# A minibinder interface on a tubulin/FtsZ domain protein

Target, a tubulin/FtsZ GTPase domain-containing protein from Aliarcobacter: MKKITIVGLGNMGLNFINSVNKDFKKNISDIEINSLLLIPKELDKDFIINNIQKNHQIFVVAGLGGSTSNALIELVDILKRIDINPNVIVLKPFAFEGKEKVELANSVIEKLNDSLNNLKIFDNNDIDSLGDKNLPMKEMFTLMDKNIFEFIIKKASM

Starting binder: MSPIDLLIRLMQRPGNDFPAEEYAYFLDKLRTGMESFLKNFPDDDPEKIEELKKEFERLEKRFEELINQ

A model of the two together, with the target as the first chain:
Amino acid sequence: MKKITIVGLGNMGLNFINSVNKDFKKNISDIEINSLLLIPKELDKDFIINNIQKNHQIFVVAGLGGSTSNALIELVDILKRIDINPNVIVLKPFAFEGKEKVELANSVIEKLNDSLNNLKIFDNNDIDSLGDKNLPMKEMFTLMDKNIFEFIIKKASM
Amino acid sequence: MSPIDLLIRLMQRPGNDFPAEEYAYFLDKLRTGMESFLKNFPDDDPEKIEELKKEFERLEKRFEELINQ
């Protein structure tokens, strides 16, 4: 049986983990799925070491553009120092959130590409094209998270 | 698609089948997006800024209708 841990970082990560636990994982019986929420402001190396299982595939999920952006770099560094090479999944901010947030997100992606083998980028700006033109707003945001989850499951099953 | 066009398009999506508490949640997300856009792009196309505000007002009126049913 494949075993994974989904690490949610910040508010986007929290919301994603909640969706997984309440809904998405209910249809998954051949993969053990654990969740871990980390707070960007106070990354605790000892807490991470004690709660991360090295025999699991590790998936880190974070939204970029805000304060979580630099915390993600720190988290990846911590994990690599304990010999964990995580799969990192990031969600880029909407362009309407402002140039500063977009530029911060792009800067973090550049740094992560230099240090990671497994970076996957999702983009909020693609959200309007994900589904039917008449798809309700709630279901459109859920579809983004569902696409992220489907990527995780596909990657874990390889 | 430009940032303001995407934000307007998101506001134009159907939401009539939302429970009132879920509608309030998405209304707050869109309010935050609109406020962020206006703060960061104060001199964008004034016709599109007016359209953005009108679409948000339409969503607010719809929410008031839902909570008064």

The target site combines nonpolar side chains (F94, F96, M137, M140, F141), charged ones (D128, K138) and a loop spanning G131 to P136. Residues numbered 69 or below here belong to the binder, and higher numbers to the target.

Every structure and binding outcome is computed rather than measured. Each trial mutates the best design so far, called the template, and is compared with it.

## Helix 2 and the preceding loop

Trial 1. Binder loop residue G15 has no steady target contact, while F26 in helix 2 lies against M137, K138 and F141. What is expected of binding with G15L and F26A together?

Prediction: Likely improved, and this becomes the template. L15 makes no steady contact and A26 only grazes M137. The contacts do not explain the gain, and neither mutation can be credited alone.

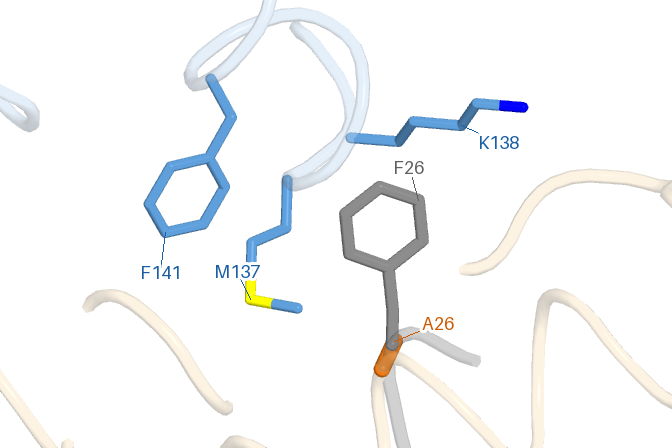
F26A beside target M137, K138 and F141, with the old side chain gray, the new one orange and target residues blue. Throughout, dashed lines are the polar contacts of just the one model drawn; only those that persist from model to model count as bonds in the text.

Trial 2. S36 in helix 2 brushes target F96 and E97. Does S36V increase binding, decrease it or leave it unchanged?

Prediction: Decreased. Valine does rest against E97, but its branched side chain may suit the helix poorly.

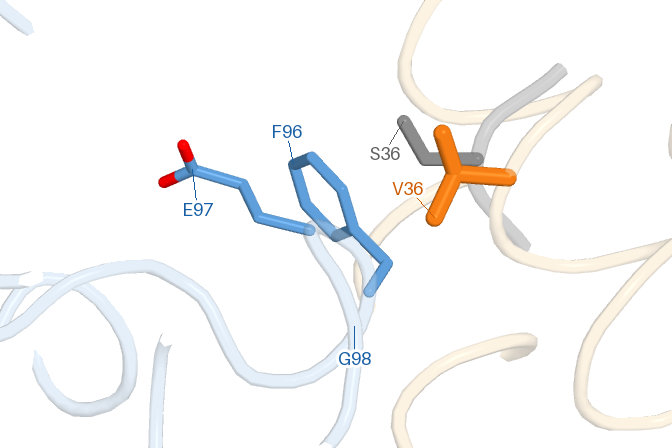
S36V beside target F96, E97 and G98.

Trial 3. Binder loop residue R13 forms a salt bridge with D128, hydrogen-bonds to the backbone of D128, D132, K133 and L135, and touches K133, M137 and M140. Nearby N16 touches P136. If we make R13P and N16E, do we lose affinity?

Prediction: No, affinity is roughly kept, and the template stays. P13 touches only M137, and E16 has no steady contact. New contacts, from binder M1 to D128 and F18 to M137 and K138, may offset the losses.

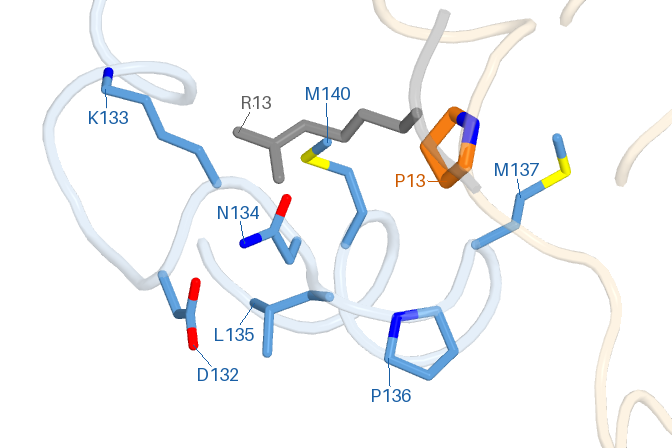
R13P beside target D132 through M137, and M140.

Trial 4. Binder loop residue P14 rests on N134 and P136, while E51 in helix 3 has no steady target contact. Is binding lost with P14V and E51R?

Prediction: Yes, it declines sharply, leaving no reliable bound model. Proline's rigid ring may shape the loop, though its role cannot be separated from the effect of E51R.

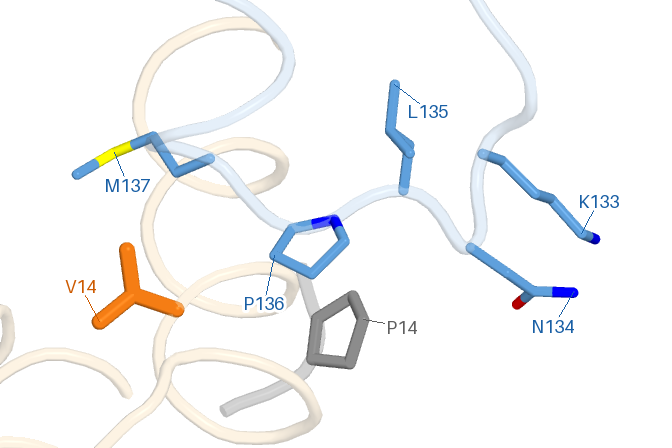
P14V laid onto the template's pose, beside target K133 through M137.

## Contacts along helices 1 and 2

Trial 5. L7 in helix 1 touches target F96, and R13 bonds to D128 and the target loop. Would L7D with R13Q mature affinity?

Prediction: No, affinity erodes severely, and the binder's placement becomes uncertain. A charge against F96 is probably costly, and glutamine cannot form the salt bridge, but either mutation could be responsible.

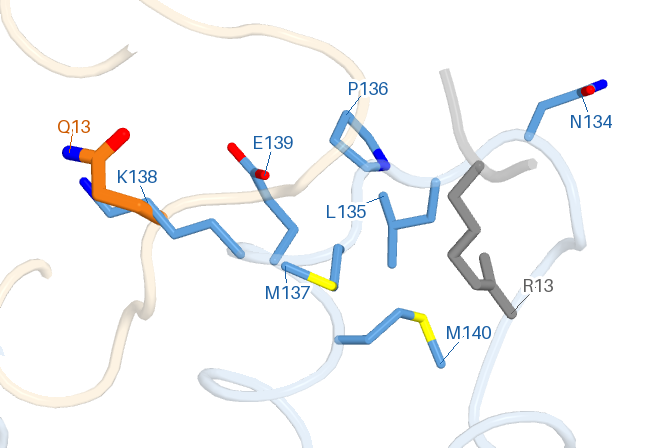
R13Q laid onto the template's pose, beside target N134 through M140.

Trial 6. K29 in helix 2 just reaches target F141. Does K29E improve complementarity?

Prediction: No, binding worsens. E29 makes no steady contact, and R13 loses its hydrogen bond to the D128 backbone. A short acidic side chain probably suits this aromatic surface less than lysine's longer hydrocarbon stem.

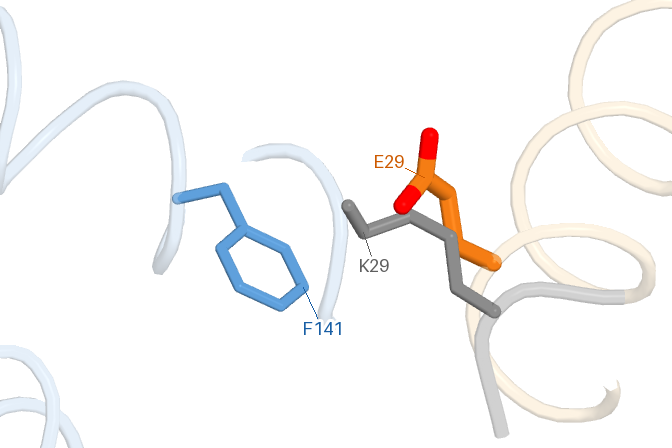
K29E beside target F141.

Trial 7. F37 in helix 2 lies against target F96. How should F37D compare with the template?

Prediction: Likely greatly impaired, with no dependable docking. Aspartate presumably replaces a favorable ring contact with a charge that is costly to remove from water.

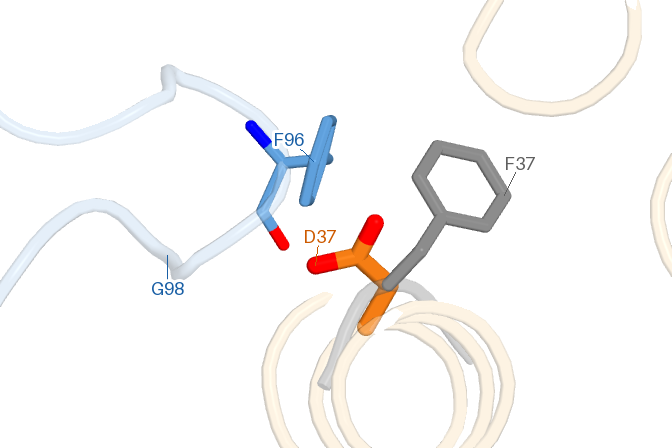
F37D laid onto the template's pose, beside target F96 and G98.

Trial 8. N40 in helix 2 sits against target G98. Is binding increased, decreased or unchanged by N40S?

Prediction: Greatly decreased, and no convincing complex emerges. Glycine leaves the target backbone exposed, and serine may be too short to reach it.

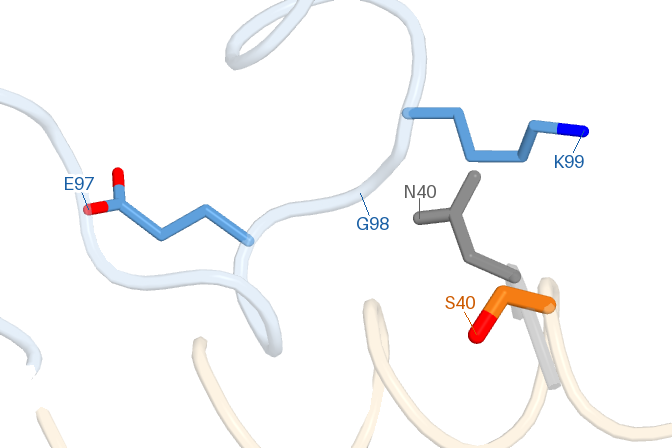
N40S laid onto the template's pose, beside target E97, G98 and K99.

Trial 9. L7 in helix 1 contacts target F96. If we make L7A, do we lose affinity?

Prediction: Yes, affinity falls steeply, and the bound arrangement is unresolved. Alanine adds no charge, so the loss of leucine's nonpolar bulk appears sufficient to do the damage.

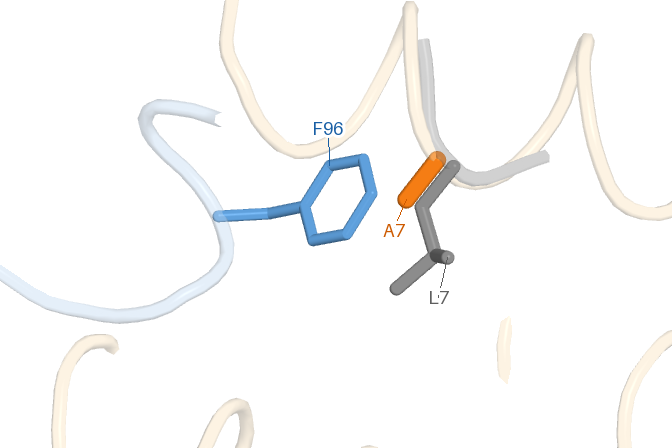
L7A beside target F96.

Trial 10. E22 in helix 2 lies along target K138 and forms a salt bridge with it. Is binding lost with E22I?

Prediction: Yes, it declines greatly, with no trustworthy placement. Isoleucine cannot pair with lysine's charge, which suggests that the bridge matters.

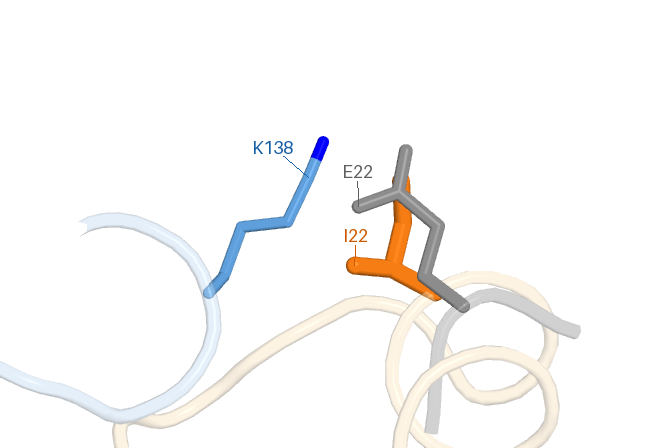
E22I beside target K138.

## Helix 1 and the following loop

Trial 11. P3 in helix 1 nestles against target A95 and F96. Would P3Y count as affinity-maturing?

Prediction: No, it erodes affinity. Tyrosine keeps both partners, but R13 loses its hydrogen bond to the D128 backbone. The larger ring may shift how the helix sits.

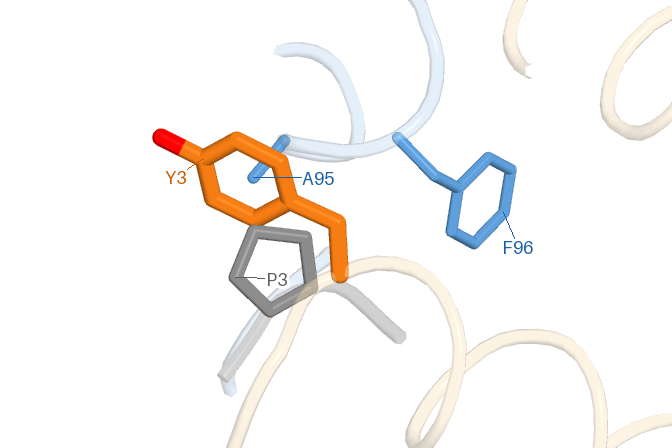
P3Y beside target A95 and F96.

Trial 12. L6 in helix 1 touches target F94 and D128. Does L6A improve the fit?

Prediction: No, binding worsens. Alanine holds neither contact, probably for lack of reach, and R13 again loses its bond to the D128 backbone.

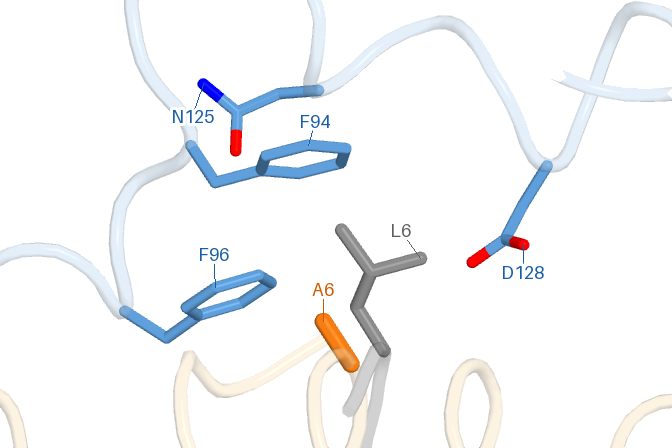
L6A beside target F94, F96, N125 and D128.

Trial 13. Binder R13 pairs with D128 and hydrogen-bonds to the target loop. What outcome is expected for R13V?

Prediction: Binding is likely much impaired, with no credible bound structure. Valine's side chain can make none of those bonds. Yet R13P with N16E is tolerated without them, so loop shape or compensating contacts may also matter.

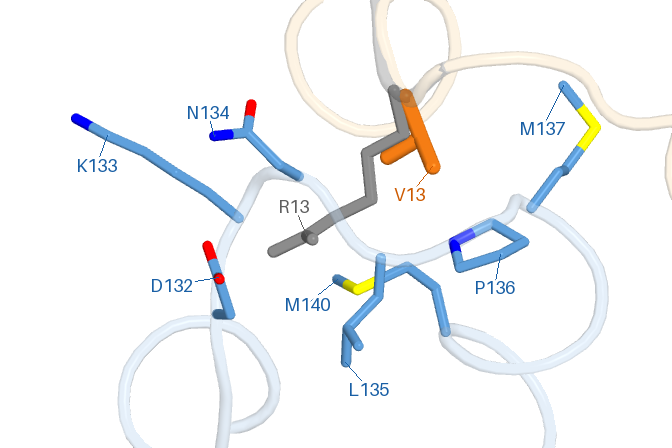
R13V beside target D132 through M137, and M140.

Trial 14. Binder P3 meets target A95 and F96. Does P3V raise binding, lower it or leave it alone?

Prediction: It lowers binding greatly, and the binder cannot be placed reliably. Since tyrosine also loses ground, proline's particular geometry at the start of the helix may matter more than size.

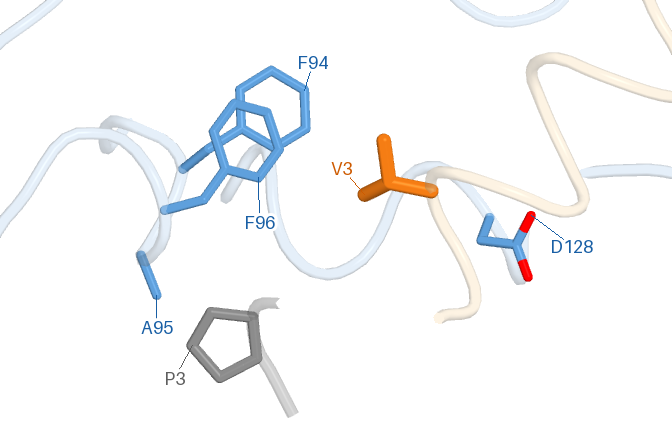
P3V laid onto the template's pose, beside target F94, A95, F96 and D128.

Trial 15. Binder loop residue D17 has no steady target contact. If we make D17E, do we lose affinity?

Prediction: No, we gain it, and D17E joins the template. E17 also lacks a steady partner, while binder L6 gains contact with F96. The effect may be indirect, but its cause is unclear.

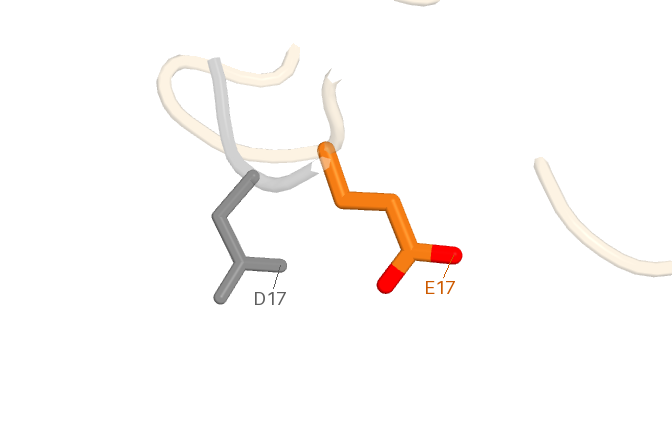
D17E, with no target residue close enough to draw.

## The target-facing side of helix 2

Trial 16. In this template, binder K29 has no steady target contact. Is binding lost with K29F?

Prediction: No, it is gained, and K29F joins the template. The ring settles against target F94, M137 and F141. Covering this nonpolar patch probably outweighs losing R13's contact with K133 and S36's hydrogen bond to the E97 backbone.

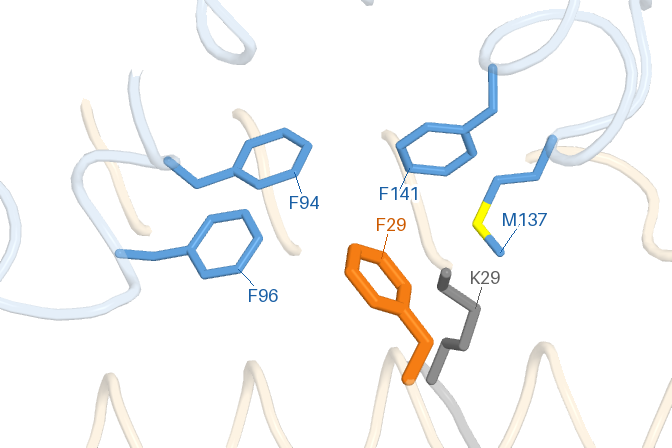
K29F beside target F94, F96, M137 and F141.

Trial 17. Binder S36 now rests against target E97. Would S36G mature affinity?

Prediction: No, it erodes affinity. Glycine only skims F96, and binder F41 loses its F96 contact. Added flexibility may loosen this end of the helix.

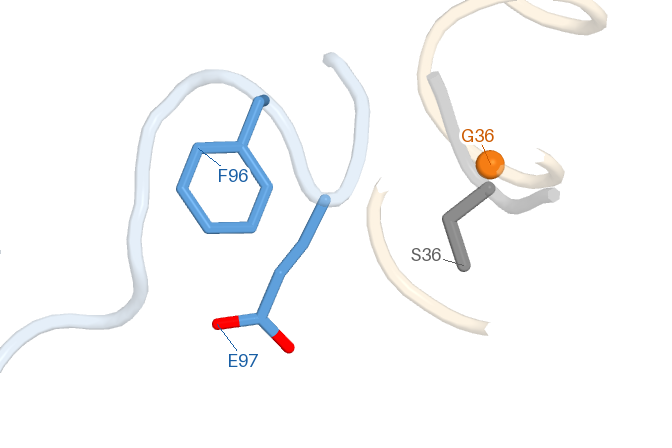
S36G beside target F96 and E97.

Trial 18. With binder S36 still against target E97, does S36A improve complementarity?

Prediction: No, binding is essentially unchanged, and the template keeps serine. Alanine preserves the E97 contact, suggesting that a small side chain suffices without the hydroxyl.

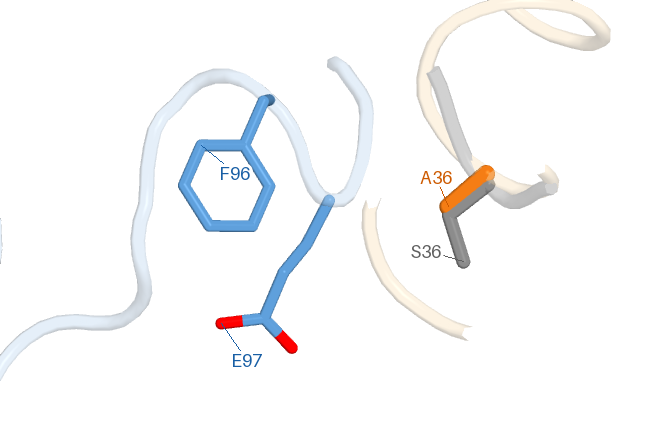
S36A beside target F96 and E97.

## The whole interface

The best design carries G15L, D17E, F26A and K29F. It is predicted to bind far better than the starting binder, with a confidently modelled interface.

Final binder: MSPIDLLIRLMQRPLNEFPAEEYAYALDFLRTGMESFLKNFPDDDPEKIEELKKEFERLEKRFEELINQ

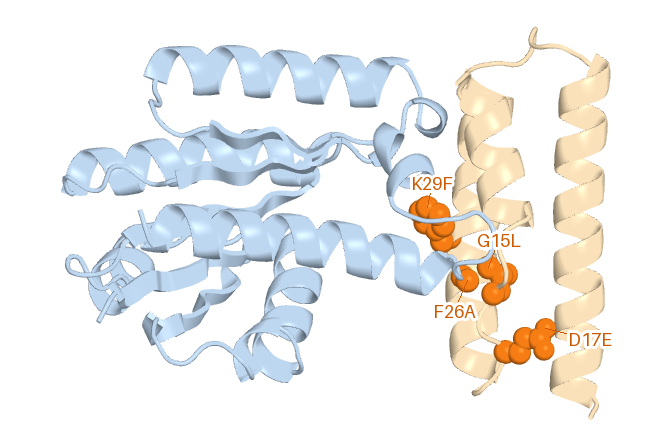
The final complex, with the target pale blue, the binder pale orange and side chains that differ from the start as orange spheres.

The predictions favor a nonpolar cluster around target F94 and F96: proline at binder position 3, leucines at 6 and 7, and phenylalanine at 37. They also favor phenylalanine at 29, covering target F94, M137 and F141. Binder L15 and A26 are supported only as a pair, and E17 seems to help indirectly.

Around that core, the preferred binder residues are glutamate at 22 for target K138, asparagine at 40 against G98, and serine or alanine at 36 beside E97. Arginine at 13 suits D128 and the target loop, although proline is tolerated alongside N16E.

The predictions argue against shortening binder L6, L7 or N40, placing acidic residues at 29 or 37, and giving up the E22 salt bridge. They also disfavor tyrosine or valine at 3, valine at 13, and glycine or valine at 36.